# Editing a nanobody against bacterial Archease

The target was bacterial Archease: MKNFEVLEHTADIGGRVYGRDVIELFLNAAELLYYLAGVKYAGEGKTAKIELTSLTMEELLVKFLNELIYYMEMEKMGGKITRLSIGKKKEGLNLLCEMTGKSISVEREIKAATYHNLRIAEEEKGTFVSEIIFDI

The starting nanobody, numbered sequentially along its chain, was: EVQLLESGGGLVQPGGSLRLSCAASGRTFGILNMAWFRQAPGKERELVSEINIGGITEYADSVKGRFTISRDNSKNTLYLQMNSLKPEDTAVYYCNADVYEGGPVTDYWGQGTLVTVSS

Folding the sequences together gives this model.
């Protein structure tokens, strides 16, 4: 199973992300984001913690990617996700993420992950896919 | 639709050990937290231990240091290693999973496996 593939047939920037569980899907989505931005790692960084909530998994994925975009643009930071968990919280979902970031530069500014036609759906038995479109 | 099947229960002497397993099958993509609960005769069902999909664990005070929860996400299997067993650990042990299937998170329960700690 490939982690992701870039959407080659559109003028939009984005990709198709694969996973056998929700954590694998989210980690591969982060890899897609960094790949599309052309991230170059430059120096040491710092640890960051991210806490998010949502009602749906699709919403959580977009919020997660938008937090990563925030760190890329505002903190010039990206890097290795060292811990990622997703669970039930009240009537919805929560995400906890720890990362050891590095100073970065990017080849392309990405403004946001979008909800456009976003679904997490089974493509083959046991393999889930999501198509993700970013604003640039 | 997730099915949970426990195994590994049985009769053991005080101070002994057992390892419980819970195999999950069906649409397992959305399994989030998994947990072991137990219910002794005449008592309420109680949480024993819980582990989230990222590997973070919680334990009831009564089992800390004696029980170890773990999960293998590639096999969709939950484990409970029970050491230094005491008569008060006697109960039916249930596997539990929180599963996201596109709507509100739904609980799934196994049928239970009996653990008896007795001389």

All structures and binding outcomes here came from computation, and none was measured.

## The hydrophobic contacts and their neighbors

The first candidate carried p.Ile53Val in the binder's CDR2, where isoleucine had rested against target Ile23, Ser85 and Ile86. It ranked far worse than the starting design, our reference. Valine reached target Val22, Ile23 and Ile86, and binder Ile56 picked up Ser85. However, binder Leu32 left Ile86, and binder Tyr100 lost its hydrogen bond to the target's Met57 backbone. The shorter side chain may have changed how the neighboring loops sat.

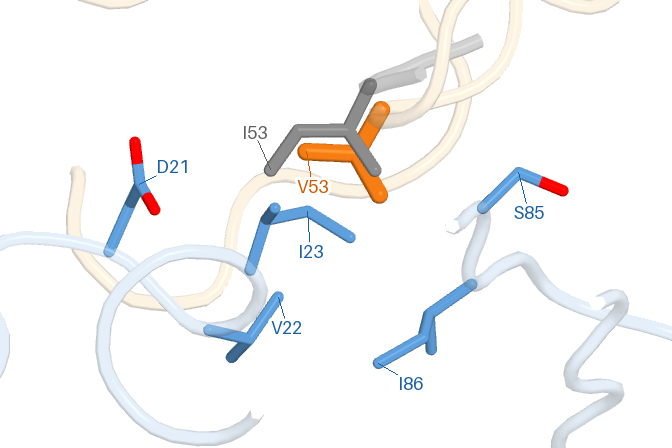
The p.Ile53Val edit beside target Val22, Ile23, Ser85 and Ile86, with the old side chain gray, the new one orange and the target blue. The close-ups each come from a single predicted structure, whose polar contacts are dashed; the text goes by what most predictions agree on, which may be fewer bonds.

Next came p.Gly54Pro in CDR2 with p.Val105Ala in CDR3. The glycine had grazed target Leu84 and Ser85, and the valine had leaned on Lys88. The pair was predicted to be severely damaging, and the nanobody could not be placed reliably. Proline restricts the backbone and alanine offers less surface, so either could have been responsible.

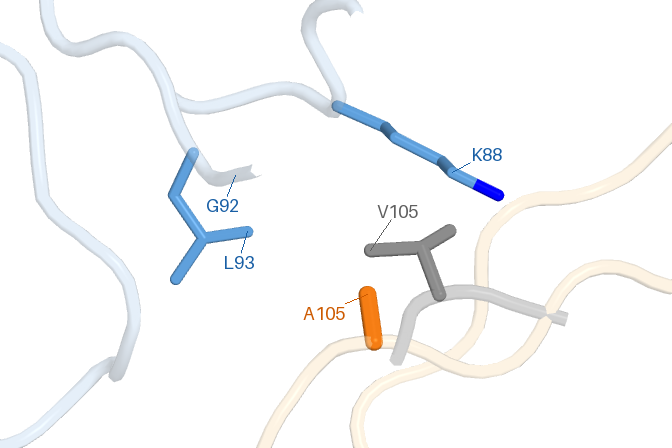
The p.Val105Ala edit with target Lys88, Gly92 and Leu93.

In CDR3, p.Tyr100Met replaced a ring that touched target Met57 and Leu93 and hydrogen-bonded to the Met57 backbone. This candidate was greatly inferior by the score, with no dependable binding geometry. Methionine is hydrophobic too, but perhaps too flexible and narrow to stand in for a flat ring.

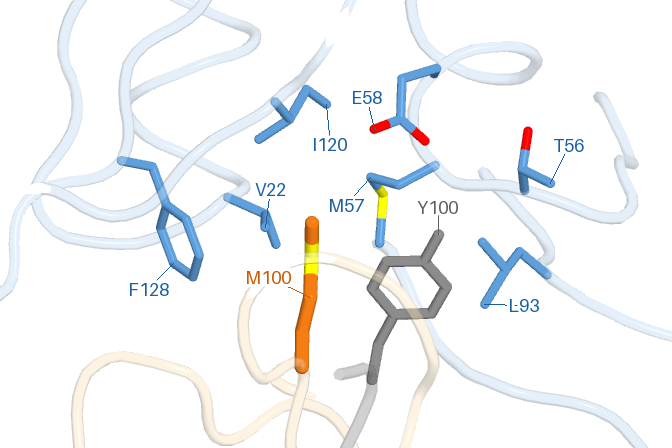
The p.Tyr100Met edit among target Val22, Met57, Leu93, Ile120 and Phe128.

Also in CDR3, p.Asp98Thr changed a residue that just brushed target Lys88. The modelled interface deteriorated sharply. Threonine made fuller contact with the lysine, while binder Leu32 lost target Ile86. Its branching close to the backbone may have suited the site poorly.

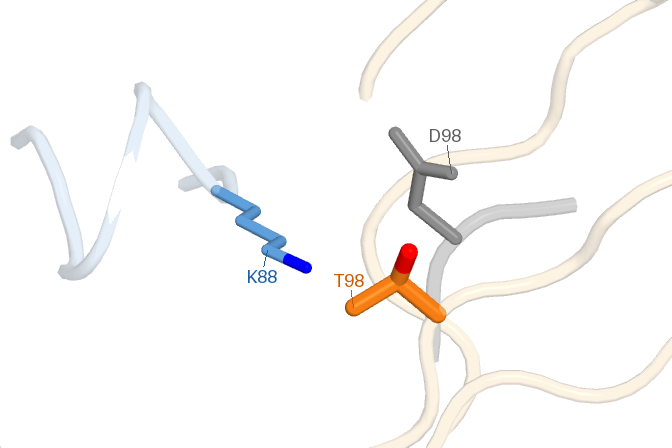
The p.Asp98Thr edit next to target Lys88.

The following candidate combined p.Phe29Thr and p.Tyr100Asn. In CDR1, Phe29 had lain against target Arg20, Asp21, Val22, Ile120 and Phe128, while Tyr100 had held Met57 and Leu93. The modelled interaction got much weaker, and its geometry became uncertain. Trading both rings for small polar groups probably removed too much hydrophobic surface, though their shares could not be separated.

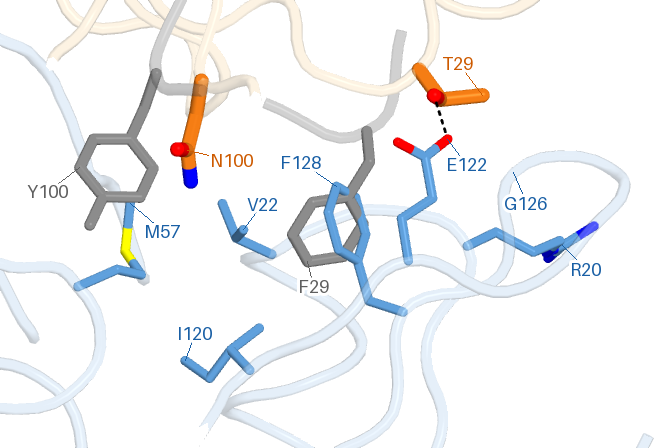
The p.Phe29Thr and p.Tyr100Asn edits with target Arg20, Val22, Met57, Ile120 and Phe128.

Then p.Leu32Trp enlarged a CDR1 residue touching target Ile86 and Gly87, and p.Tyr100Phe removed the hydroxyl from the ring beside Met57 and Leu93. Together they ranked far worse, and no trustworthy complex emerged. Crowding by tryptophan was one possibility, but the pairing left the cause open.

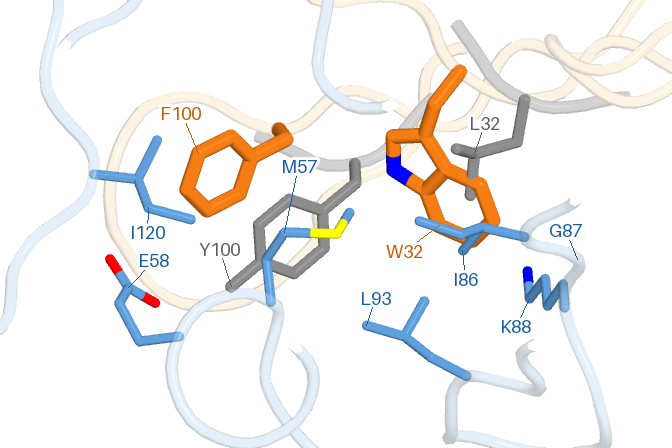
The p.Leu32Trp and p.Tyr100Phe edits near target Met57, Ile86, Gly87 and Leu93.

## The strand around target Ile86 and the surface near Phe128

With p.Ile53Leu, the binder side chain against target Ile23, Ser85 and Ile86 kept its size but moved its branch point. The modelled interface improved, and this candidate became the reference.

Leucine touched target Asp21 and Ile23, and its backbone hydrogen-bonded to that of Ile86. The whole nanobody shifted: binder Leu32 now met target Met57, and binder Phe29 left Arg20, Asp21 and Val22 for Glu122 and Gly126. Isoleucine and valine both branch next to the backbone, so moving the branch outward may have let CDR2 pair with the target strand.

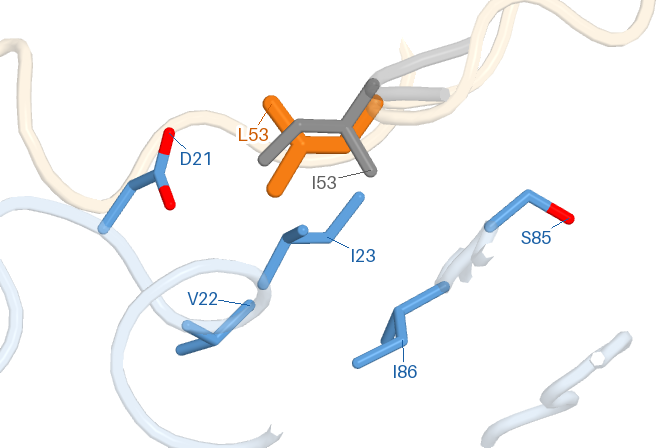
The p.Ile53Leu edit beside target Asp21, Ile23, Ser85 and Ile86.

On that background, p.Leu32Met altered the binder residue resting on target Met57. The edit was predicted to be highly damaging. Methionine still touched Met57, so the contacts did not explain the loss.

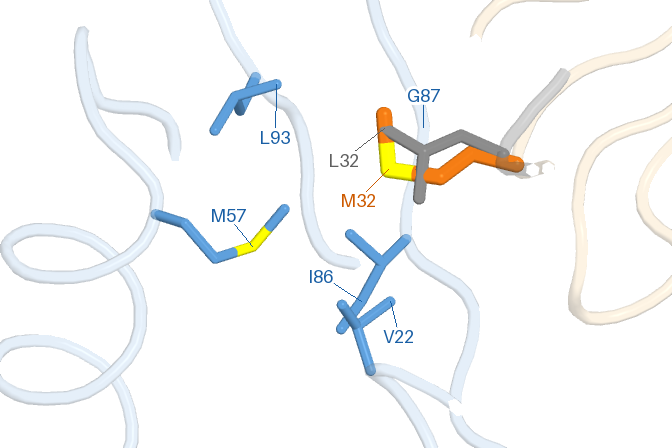
The p.Leu32Met edit with target Val22, Met57, Ile86 and Leu93.

The next candidate paired p.Phe29Asp with p.Tyr100Phe. In the reference, Phe29 touched target Glu122, Gly126 and Phe128, and Tyr100 lay against Val22, Met57 and Phe128. It was superior by the score, and both edits were carried forward.

Asp29 touched target Gly126 and hydrogen-bonded to its backbone, despite sitting near the like charge of Glu122. Phe100 added target Ile120 to its neighbors, and binder Asn33 gained contact with Lys88. Plausibly, a polar group suited the target loop while a plain ring suited the hydrophobic patch, although neither edit was tested alone.

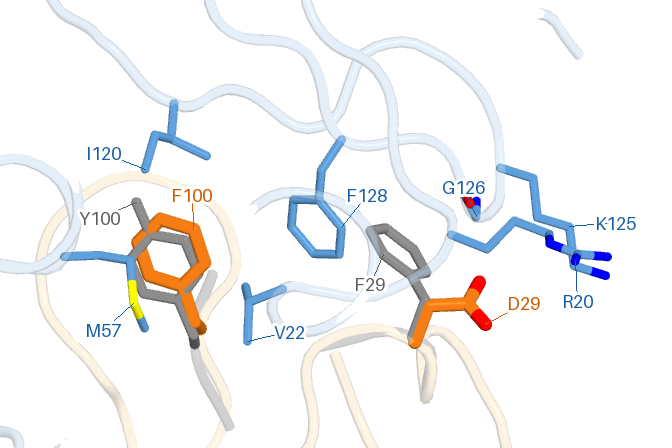
The p.Phe29Asp and p.Tyr100Phe edits among target Val22, Met57, Ile120, Gly126 and Phe128.

## The region around target Lys88 and Lys89

In CDR2, p.Ile56Arg replaced a residue lying on target Ser85 and Leu96; alongside it, p.Asp98Glu lengthened the acid touching Lys88. The modelled interaction got far weaker. Glu98 retained the lysine contact, but Arg56 brought positive charge close to target Lys89. Repulsion and lost hydrophobic contact may both have contributed.

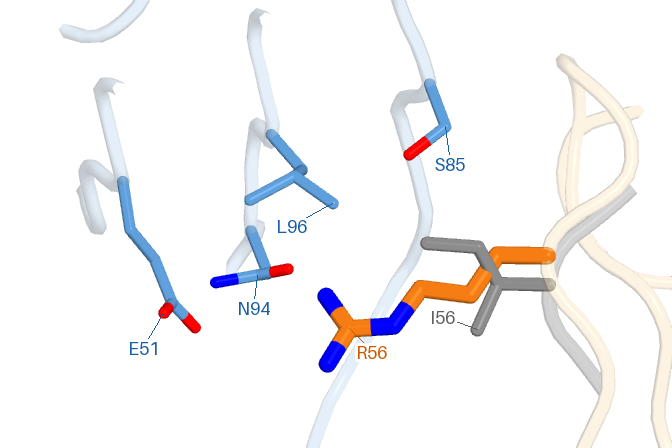
The p.Ile56Arg edit near target Glu51, Ser85, Asn94 and Leu96.

Another candidate joined p.Asp98Glu, again at the target Lys88 contact, to p.Glu58Lys, which reversed a CDR2 charge that formed a salt bridge with target Lys89. It ranked much worse. Lys58 found no lasting partner, while Glu98 stayed against Lys88. Losing the salt bridge was a likely cost, though it was not isolated.

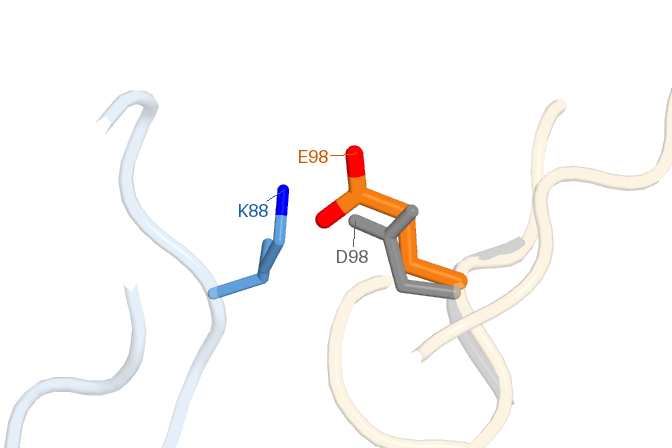
The p.Asp98Glu edit beside target Lys88.

We then come to p.Asn33Ser and p.Leu53Asp. In CDR1, Asn33 had touched target Gly87 and Lys88 and hydrogen-bonded to the Lys88 backbone; Leu53 had touched Ile23 and paired its backbone with Ile86. The modelled interface deteriorated badly, leaving no credible arrangement of the two proteins. Serine may have been too short to bond, and aspartate may have been unwelcome beside the hydrophobic Ile23.

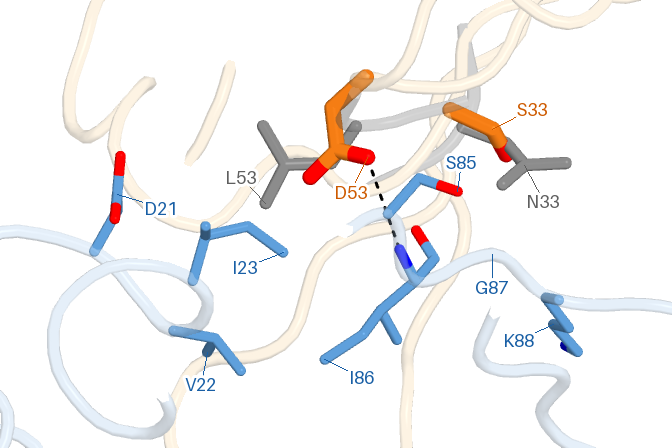
The p.Leu53Asp and p.Asn33Ser edits along target Ile23, Ile86, Gly87 and Lys88.

Two threonines entered CDR2 through p.Gly54Thr and p.Glu58Thr. The glycine had lightly touched target Ile23, Leu84 and Ser85, and the glutamate had paired with Lys89. This candidate was far inferior by the score, and its position on the target was unresolved. Added bulk at 54 or lost charge at 58 could have accounted for that.

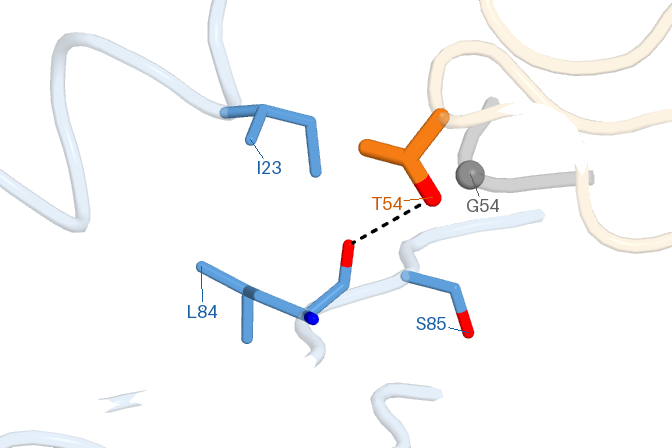
The p.Gly54Thr edit with target Ile23, Leu84 and Ser85.

Now p.Asp98Glu was tried alone, at the same contact with target Lys88. It ranked worse, though less severely than the pairs that had contained it, suggesting that the edits at 56 and 58 had added costs of their own. Charge and contact both persisted, so the extra length was the likely problem.

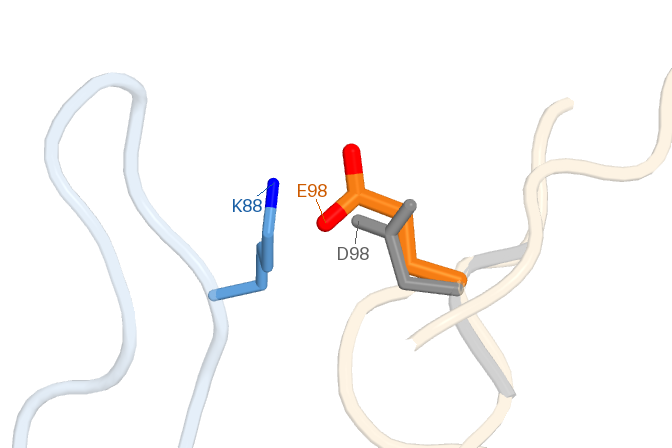
The p.Asp98Glu edit, on its own, against target Lys88.

By contrast, p.Asp98Asn kept the size of the residue against target Lys88 and removed its charge. It was predicted to be tolerated, ranking about level, and the reference retained Asp98. Asparagine still touched the lysine. Taken with threonine and glutamate, this suggested that shape mattered more here than charge.

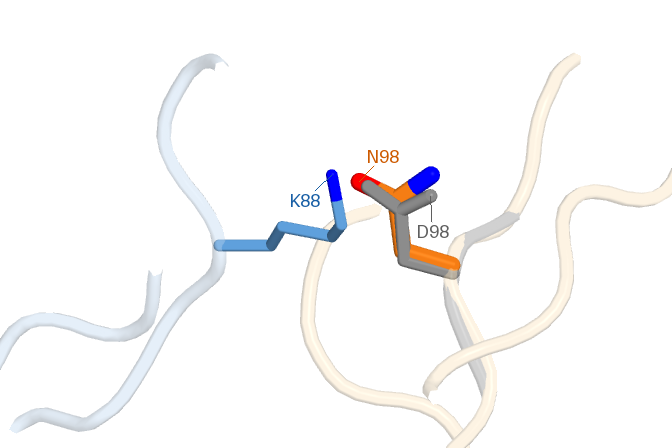
The p.Asp98Asn edit against target Lys88.

## CDR1 and the edges of the hydrophobic patch

One candidate brought together p.Asn33Asp and p.Phe100Ile. Asn33 had hydrogen-bonded to the target's Lys88 backbone, and Phe100 had covered Val22, Met57, Ile120 and Phe128. The combination was predicted to be very damaging, and the binding mode could not be determined. Aspartate's side chain cannot donate a hydrogen bond as asparagine's can, and isoleucine lacks the ring's breadth; either might have mattered.

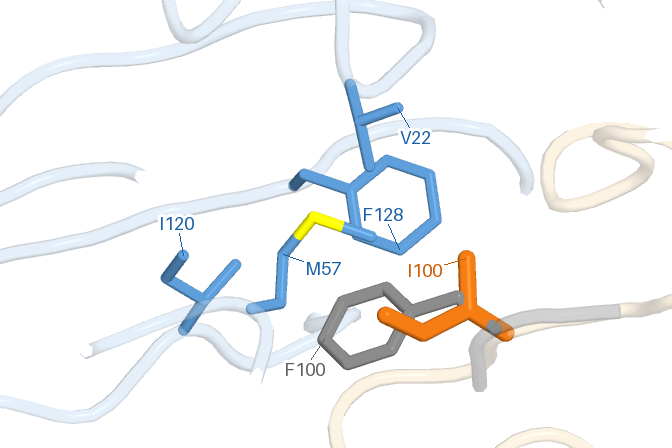
The p.Phe100Ile edit, laid onto the earlier design's pose, with target Val22, Met57, Ile120 and Phe128.

Hydrophobic side chains arrived with p.Gly26Leu in CDR1 and p.Asn52Ile in CDR2. The glycine had made no consistent target contact, and the asparagine had rested on target Ile86. The modelled interaction got stronger, and this candidate became the reference.

Leu26 only skimmed target Lys125, and Ile52 only skimmed Ser85, Ile86, Gly87 and Lys89. The clearer changes lay elsewhere in CDR1. Binder Arg27 gave up its salt bridge with target Glu122, but Thr28 and the Asp29 backbone hydrogen-bonded to that glutamate, and Asp29 formed a salt bridge with Lys125. The benefit may therefore have come indirectly, through the loop's position, and could not be assigned to either edit.

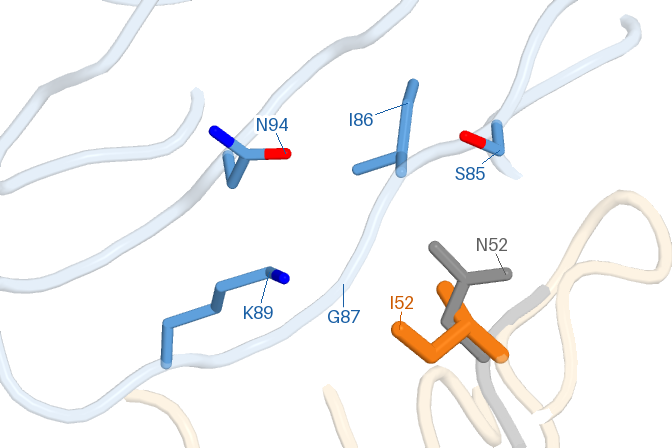
The p.Asn52Ile edit alongside target Ser85, Ile86, Gly87 and Lys89.

In p.Gly30Asn with p.Phe100Arg, a CDR1 glycine grazing target Glu122 and Phe128 gained a side chain, and the ring on Val22, Met57, Ile120 and Phe128 became a positive charge. The candidate ranked far worse, without a reliable docking position. Arginine probably suited that hydrophobic patch poorly, though asparagine may also have crowded CDR1.

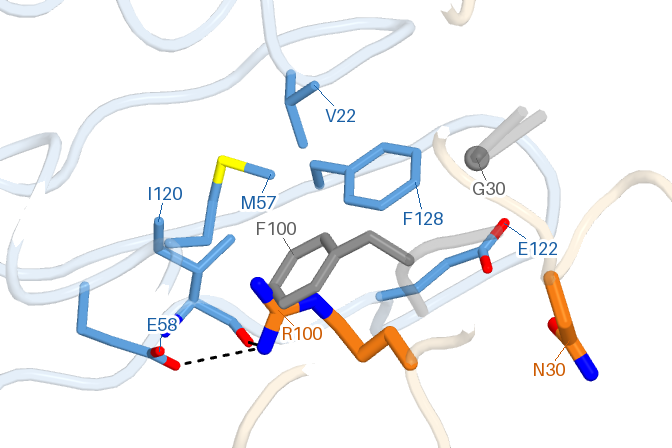
The p.Phe100Arg and p.Gly30Asn edits among target Val22, Met57, Ile120, Glu122 and Phe128.

## The whole interface

The best design carried p.Gly26Leu, p.Phe29Asp, p.Asn52Ile, p.Ile53Leu and p.Tyr100Phe. It ranked far better than the start, and its interface was predicted with confidence.

Its sequence was: EVQLLESGGGLVQPGGSLRLSCAASLRTDGILNMAWFRQAPGKERELVSEIILGGITEYADSVKGRFTISRDNSKNTLYLQMNSLKPEDTAVYYCNADVFEGGPVTDYWGQGTLVTVSS

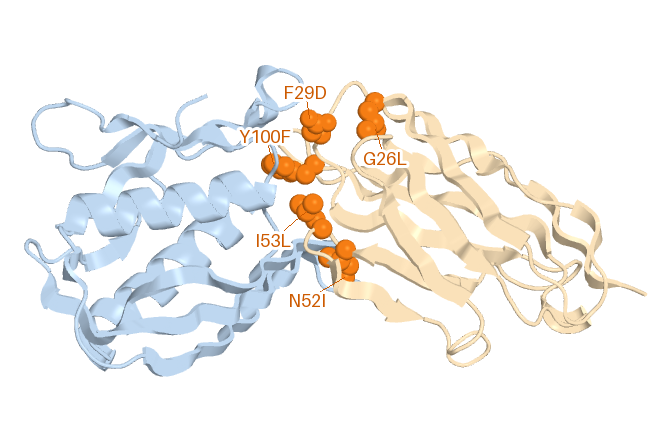
The whole final complex, with the target pale blue, the binder pale orange and the side chains that differ from the start as orange spheres.

So what did this target want? The predictions favored an aromatic ring at binder position 100, over target Val22, Met57, Ile120 and Phe128, with Leu32 also against Met57. Every candidate that removed that ring fared badly, although most carried a second edit.

Along the target strand, they favored leucine at 53, touching Ile23 and pairing its backbone with Ile86. Hydrophobic Ile56 covered target Ser85 and Leu96, the amide-bearing Asn33 hydrogen-bonded to the Lys88 backbone, and position 98 preferred aspartate or asparagine against that lysine.

Around target Glu122, Lys125 and Gly126, they favored polar partners: binder Thr28 for hydrogen bonding and Asp29 for both hydrogen bonds and a salt bridge. Binder Glu101 added a backbone hydrogen bond to Glu122, though both binder acids sat near that like charge.

The predictions argued against valine at 53, methionine at 32 or 100, and threonine or glutamate at 98. With less certainty, because the edits came in pairs, they also disfavored replacing Gly30, Asn33 or Gly54, putting charge at 53 or 100, removing the acid at 58, and bringing positive charge near target Lys89.